The target was a colicin E3-like ribonuclease domain-containing protein from Pseudomonadota.

Target sequence: MYKKDPEVQSHGHKQPPKFLPGFPDAKVVRGKTPYPGGKRKRWEMPDGKFLEWDYMHGEVEMYNKNGNHLGAFDPNKGEKVKNAKKDRNIKKYL

Starting nanobody sequence, numbered sequentially: QVQLVESGGGLVQVGGSLRLSCVVSGSDFSESVVGWYRQAPGKRREMVADIFSDDVLDYAGSVKGRFTISRDNAKKTSYLQMNNVKPEDTGVYYCRLFYRGTYWGQGTQVTVSS

Structure prediction before any mutation:
Amino acid sequence: MYKKDPEVQSHGHKQPPKFLPGFPDAKVVRGKTPYPGGKRKRWEMPDGKFLEWDYMHGEVEMYNKNGNHLGAFDPNKGEKVKNAKKDRNIKKYL
Amino acid sequence: QVQLVESGGGLVQVGGSLRLSCVVSGSDFSESVVGWYRQAPGKRREMVADIFSDDVLDYAGSVKGRFTISRDNAKKTSYLQMNNVKPEDTGVYYCRLFYRGTYWGQGTQVTVSS
Repeated sequence: MYKKDPEVQSHGHKQPPKFLPGFPDAKVVRGKTPYPGGKRKRWEMPDGKFLEWDYMHGEVEMYNKNGNHLGAFDPNKGEKVKNAKKDRNIKKYL
Repeated sequence: QVQLVESGGGLVQVGGSLRLSCVVSGSDFSESVVGWYRQAPGKRREMVADIFSDDVLDYAGSVKGRFTISRDNAKKTSYLQMNNVKPEDTGVYYCRLFYRGTYWGQGTQVTVSS
């Protein structure tokens, strides 16, 4: 019987943390963006930006208040790890 | 210790121009998101512009086409060029740095007069 990798706990392999050390002012809000496991966990920042959990990579996707993608960030360091994708948005799920 | 010092605020006539500067010390400036936010009397602080480490730009709709944010990583400085200013641009402008949390400057007053 193989041991389960501690980073692999559910659909997409990585579970969202309870809080984001790299985003200490972010507040958990109702998730609205569909994914195969339900709705993506979402945080809202005081400036109106949103963060959504990437279950595959263990990162947070940042969106502006209009739903446009601003990049992916490390949840612990708060550093950009992937560039914005211009065709990615959450406008339908604000 | 992260410190942000804004400058360049003041009185400007409607239709005029003004350039704000923000010098940042004590951080990894090149890896951070730098922004300008403003607060008018009786209103909430709002985003004006953000510039990301990969030079992705995000502007408020009310300033797009009139304001330009830029950064100079060598000088650890962000600039906000304000052109064709309007009375609704009046307020306190804050430099904001995001890097493992949010840091604010003290603000610089911009007053647009006719």

All structures and outcomes were computed, and none was measured in an experiment.

## Variant 1: D58R and R100L

Changing the binder's D to R at position 58 in CDR2 and R to L at position 100 in CDR3 gave a poorer predicted binder. Neither this variant nor the starting design could be placed reliably on the target, so contacts offered no explanation. The starting design remained the incumbent.

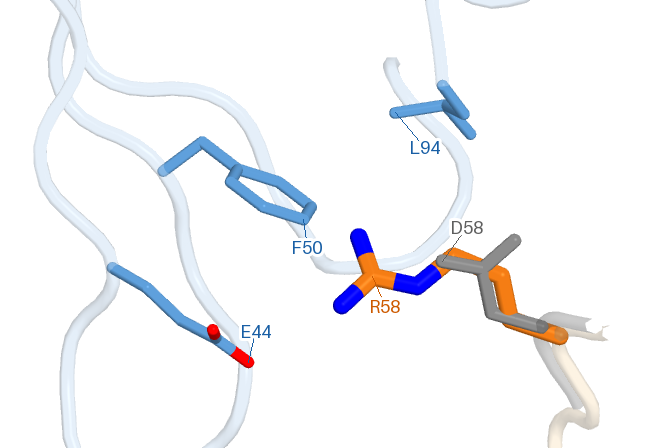
D58R near target E44, F50 and L94, with the old binder laid onto the new pose, the old side chain gray, the new one orange and target residues blue. The close-ups each come from a single predicted structure, whose polar contacts are dashed; the discussion ignores those that don't recur across predictions.

## Variant 2: D58L

A single substitution, D to L at position 58, was predicted to be deleterious. It exchanged an acid for a hydrophobic side chain, but the pose stayed uncertain and the cause could not be traced.

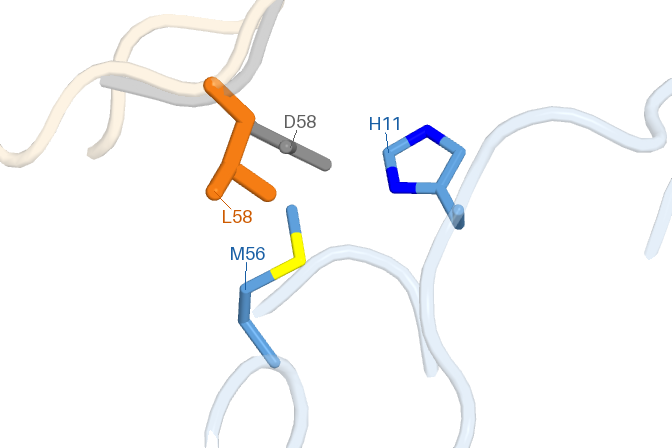
D58L near target H11 and M56, with the old binder laid onto the new pose.

## Variant 3: E31L and Y99L

Together, E to L at position 31 in CDR1 and Y to L at position 99 in CDR3 were predicted to boost binding. A credible pose emerged, in which L99 rested against target E79 and L31 only grazed it. Removing a negative charge near E79 may have helped, although neither substitution was tested alone. This variant became the incumbent.

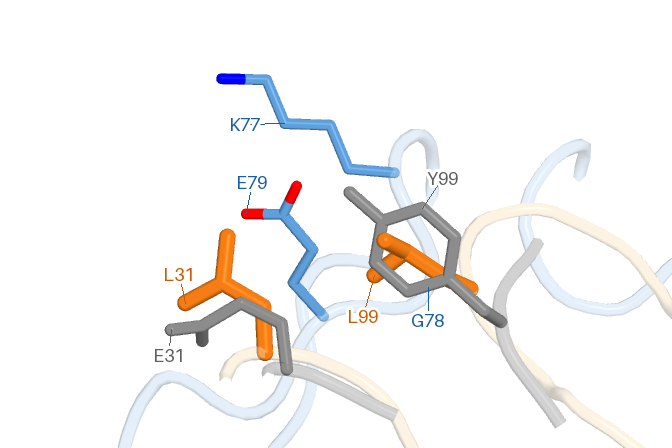
Y99L and E31L beside target K77, G78 and E79.

## Variant 4: L99F

With L to F at position 99, the design was predicted to bind much more tightly, and the substitution was kept. Both side chains lay against target E79. The flat ring probably covered the aliphatic part of that glutamate better than branched leucine had.

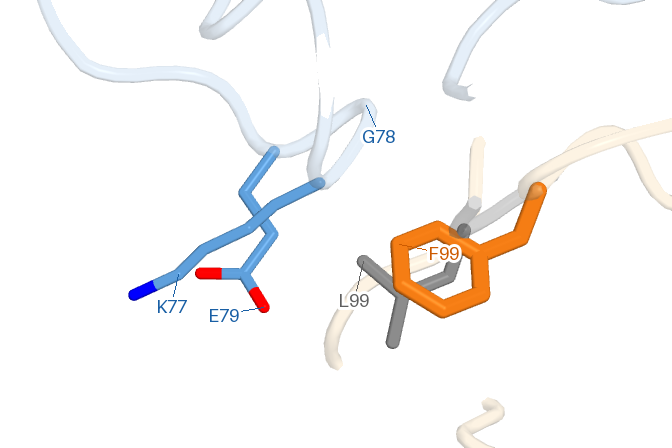
L99F beside target K77, G78 and E79.

## Variant 5: F98E

The substitution of F to E at position 98 in CDR3 was predicted to diminish binding sharply. F98 had nestled against target F23 and M45, whereas the variant had no dependable pose. Burying a carboxylate against these nonpolar side chains was probably costly.

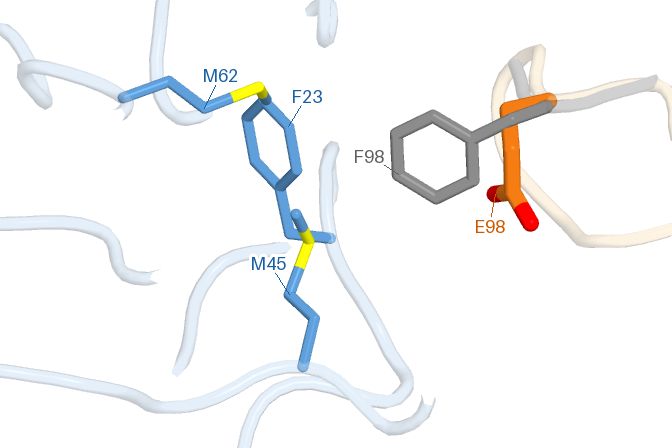
F98E near target F23, M45 and M62, with the variant laid onto the earlier pose.

## Variant 6: R100K

Going from R to K at position 100 made the design less likely to bind, by the model. R100 had leaned on target K77, hydrogen-bonded to its backbone and formed a salt bridge with target E79. Lysine kept only the packing, suggesting that the polar contacts needed arginine's reach and broad guanidinium group.

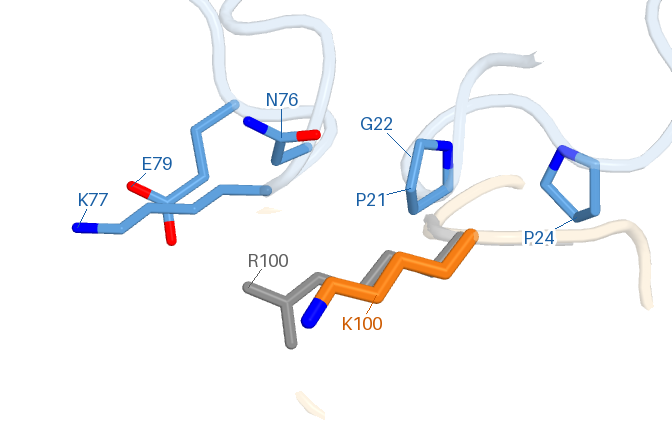
R100K among target P21, G22, P24, N76, K77 and E79.

## Variant 7: L31S and F98Q

Pairing L to S at position 31 with F to Q at position 98 produced a far poorer predicted binder. Its placement became uncertain. Because L31 had merely brushed target E79 while F98 had engaged target F23 and M45, losing the ring seemed the likelier cause, though the two effects were not separated.

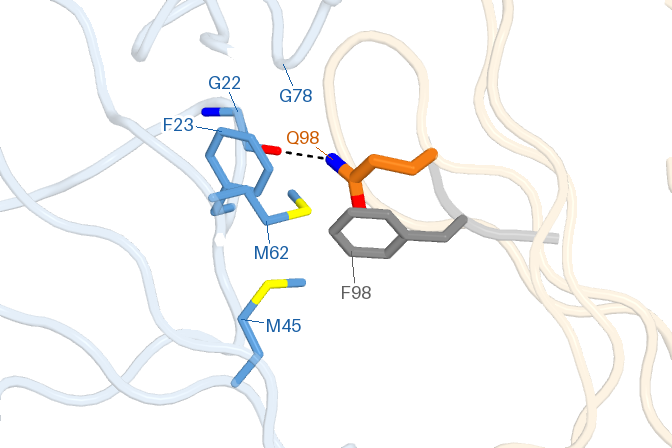
F98Q near target G22, F23, M45, M62 and G78.

## Variant 8: F52L

In CDR2, F to L at position 52 was predicted to be strongly deleterious. F52 had sat on a hydrophobic patch formed by the target's strand residues M62, L70 and F73, and with leucine no reliable pose remained. A smaller aliphatic side chain apparently could not stand in for the ring.

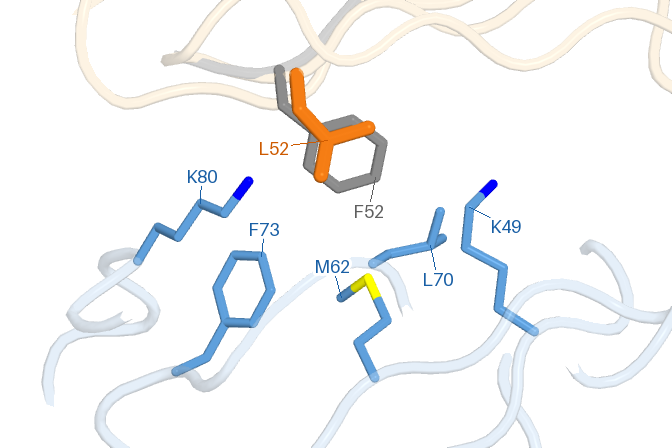
F52L near target K49, M62, L70, F73 and K80.

## Variant 9: F52R and R96K

The variant carrying F to R at position 52 and R to K at position 96 in CDR3 was predicted to bind far more weakly. It could not be positioned with confidence. R52 introduced charge where phenylalanine had met target M62, L70 and F73, while K96 shortened the side chain that had formed a salt bridge with target D47. Either could have been responsible.

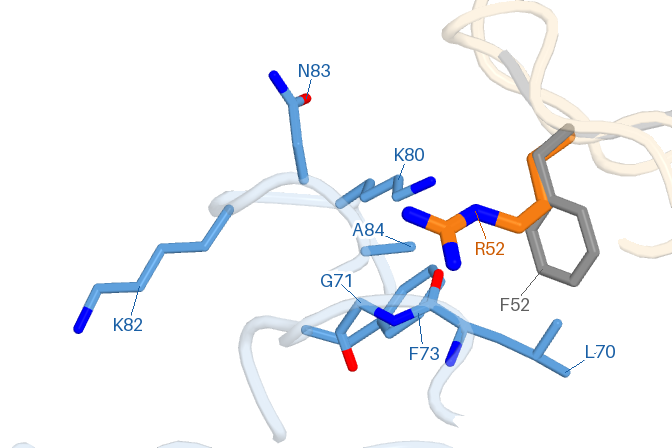
F52R near target L70, F73, K80 and A84, with the variant laid onto the earlier pose.

## Variant 10: F99W

Changing F to W at position 99 left the design much less likely to bind, by the model. The contact of F99 with target E79 gave way to an unresolved pose. With phenylalanine favored over both leucine and tryptophan, the site appeared to suit a flat ring of limited size.

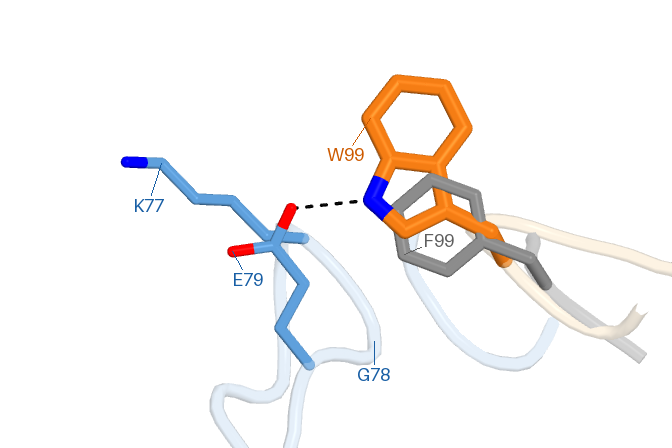
F99W beside target K77, G78 and E79.

## Variant 11: S32A

In CDR1, S to A at position 32 was predicted to be beneficial and was carried forward. Neither residue touched the target consistently, and binder Y37 lost its hydrogen bond to target D47, so the contacts did not explain the gain. An indirect effect on loop shape was possible.

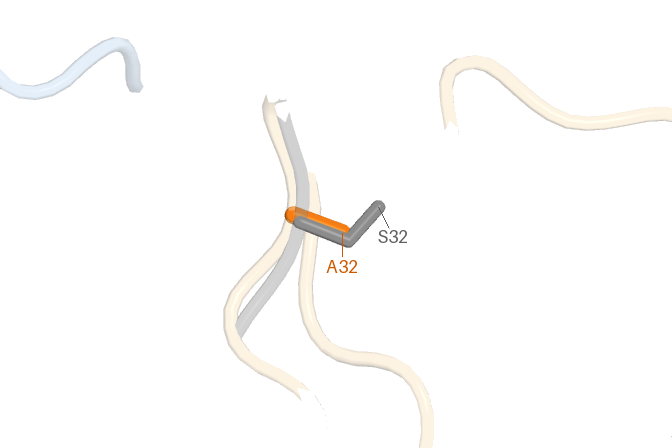
S32A, with no target residue close enough to be drawn.

## Variant 12: R96I

A much poorer predicted binder resulted from R to I at position 96. R96 had formed a salt bridge with target D47, despite lying near the positive target K49, while isoleucine made no lasting contact. Binder V56 also parted from target A84, and binder F98 from target F23.

In exchange, target D47 gained a hydrogen bond from binder Y37 and contact with binder F98, and the backbone of binder T102 hydrogen-bonded to target D25. These gains apparently could not offset the lost salt bridge and packing.

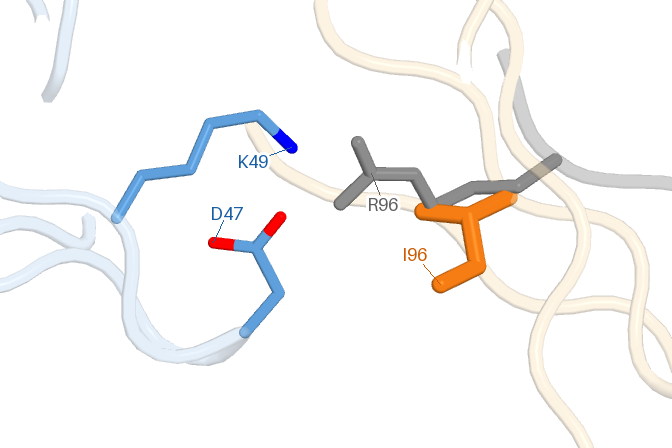
R96I beside target D47 and K49.

## Variant 13: D50S and F98L

Combining D to S at position 50 in CDR2 with F to L at position 98 was predicted to diminish binding greatly. No trustworthy pose was found. Serine removed a charge close to the similarly charged target D47, but also the salt-bridge partner of target K49. Leucine removed the ring that had met target F23 and M45. Their individual costs remained unknown.

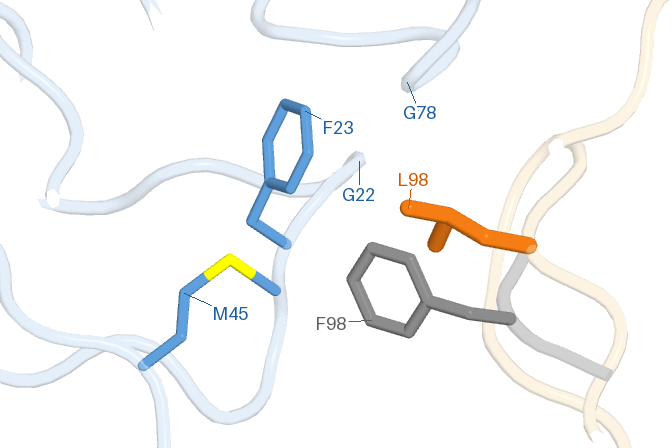
F98L near target G22, F23, M45 and G78.

## Variant 14: F52Y and D54N

Two CDR2 substitutions, F to Y at position 52 and D to N at position 54, were jointly predicted to be highly deleterious. The pose became doubtful. Tyrosine may have pushed a hydroxyl into the patch of target M62, L70 and F73, and neutral asparagine could not preserve the salt bridge from D54 to target K80. Either change, or both, may have mattered.

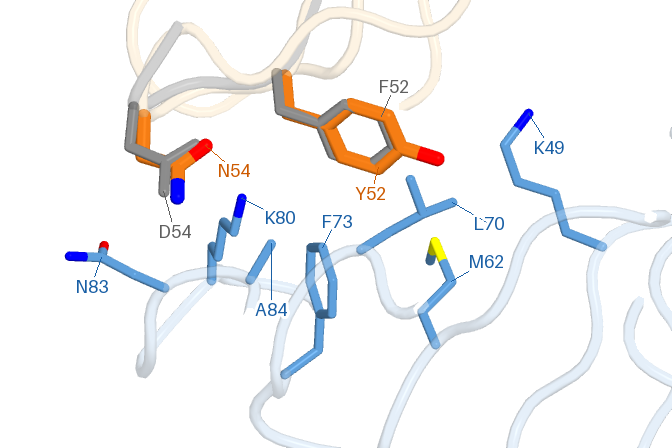
F52Y and D54N near target M62, L70, F73 and K80, with the variant laid onto the earlier pose.

## Variant 15: D50S and D58H

With D to S at position 50 and D to H at position 58, the design was predicted to bind much more weakly. It lacked a well-defined pose. D50 had paired with target K49, while D58 had hydrogen-bonded to target N64 and lain against N64 and L70. Both variants containing S50 fared badly, which hinted that the salt bridge mattered, but neither isolated it.

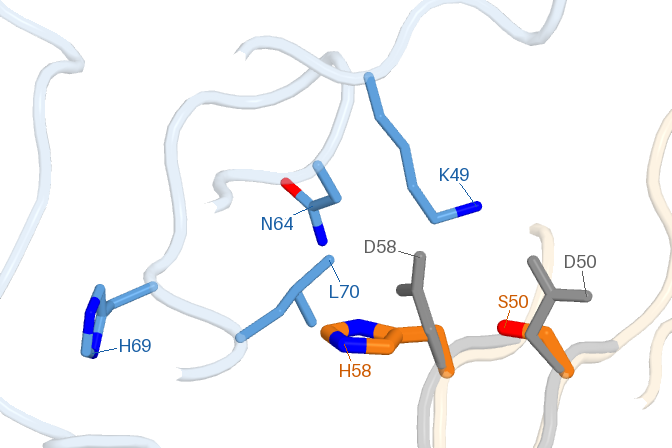
D58H and D50S near target K49, N64, H69 and L70, with the variant laid onto the earlier pose.

## Variant 16: V56L and F98Y

Introducing V to L at position 56 in CDR2 and F to Y at position 98 yielded a far better predicted binder, which became the incumbent. The longer L56 kept valine's contact with target A84 and also reached target L70. Y98 still met target F23 and M45, and added packing and a hydrogen bond with target D25. Binder D50 also no longer sat close to the negative target D47. Both substitutions plausibly contributed, but their shares were not resolved.

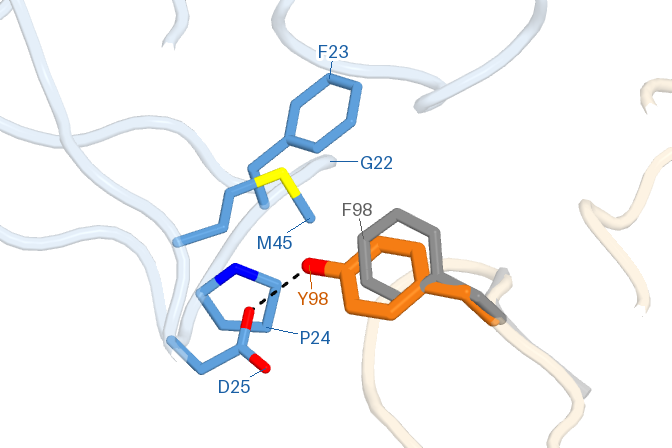
F98Y among target G22, F23, P24, D25 and M45.

## Final design

Variant 16 was the best design overall and was predicted to bind far more tightly than the starting nanobody. It carried E31L, S32A, V56L, F98Y and Y99F.

Final sequence: QVQLVESGGGLVQVGGSLRLSCVVSGSDFSLAVVGWYRQAPGKRREMVADIFSDDLLDYAGSVKGRFTISRDNAKKTSYLQMNNVKPEDTGVYYCRLYFRGTYWGQGTQVTVSS

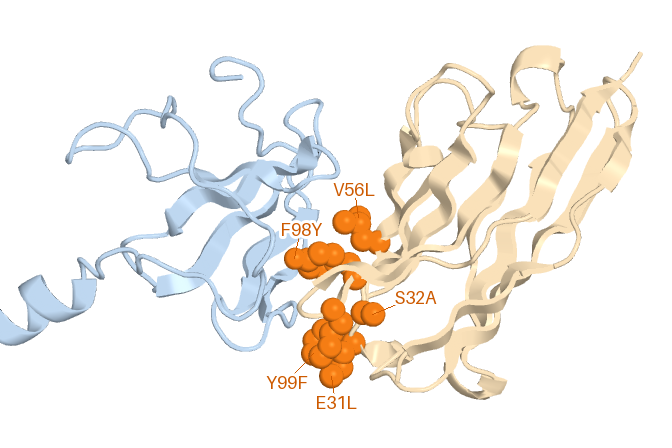
The final complex, with the target pale blue, the binder pale orange and side chains that differ from the start as orange spheres.

## What the predictions favored

The predictions favored aromatic rings at three binder positions: phenylalanine at 52 against target M62, L70 and F73; tyrosine or phenylalanine at 98 against target F23 and M45, with tyrosine also reaching D25; and phenylalanine at 99 against target E79. In the best design, leucine at 56 extended the nonpolar contact across target L70 and A84.

Around these rings, the favored side chains were charged or polar. Arginine at 96 paired with target D47, and arginine at 100 lay along target K77. Aspartates at 50, 54 and 58 met target K49, K80 and N64, respectively, although these contacts were tested only in double substitutions. The binder's framework Y37 and CDR3 T102, never varied, hydrogen-bonded to target D47 and D25 in the final model.

The clearest changes to avoid, by the predictions, were leucine at 52, isoleucine at 96, glutamate at 98, tryptophan at 99 and, less severely, lysine at 100. Preserving hydrophobicity or charge was often not enough, as this target also appeared to select for side-chain shape and reach.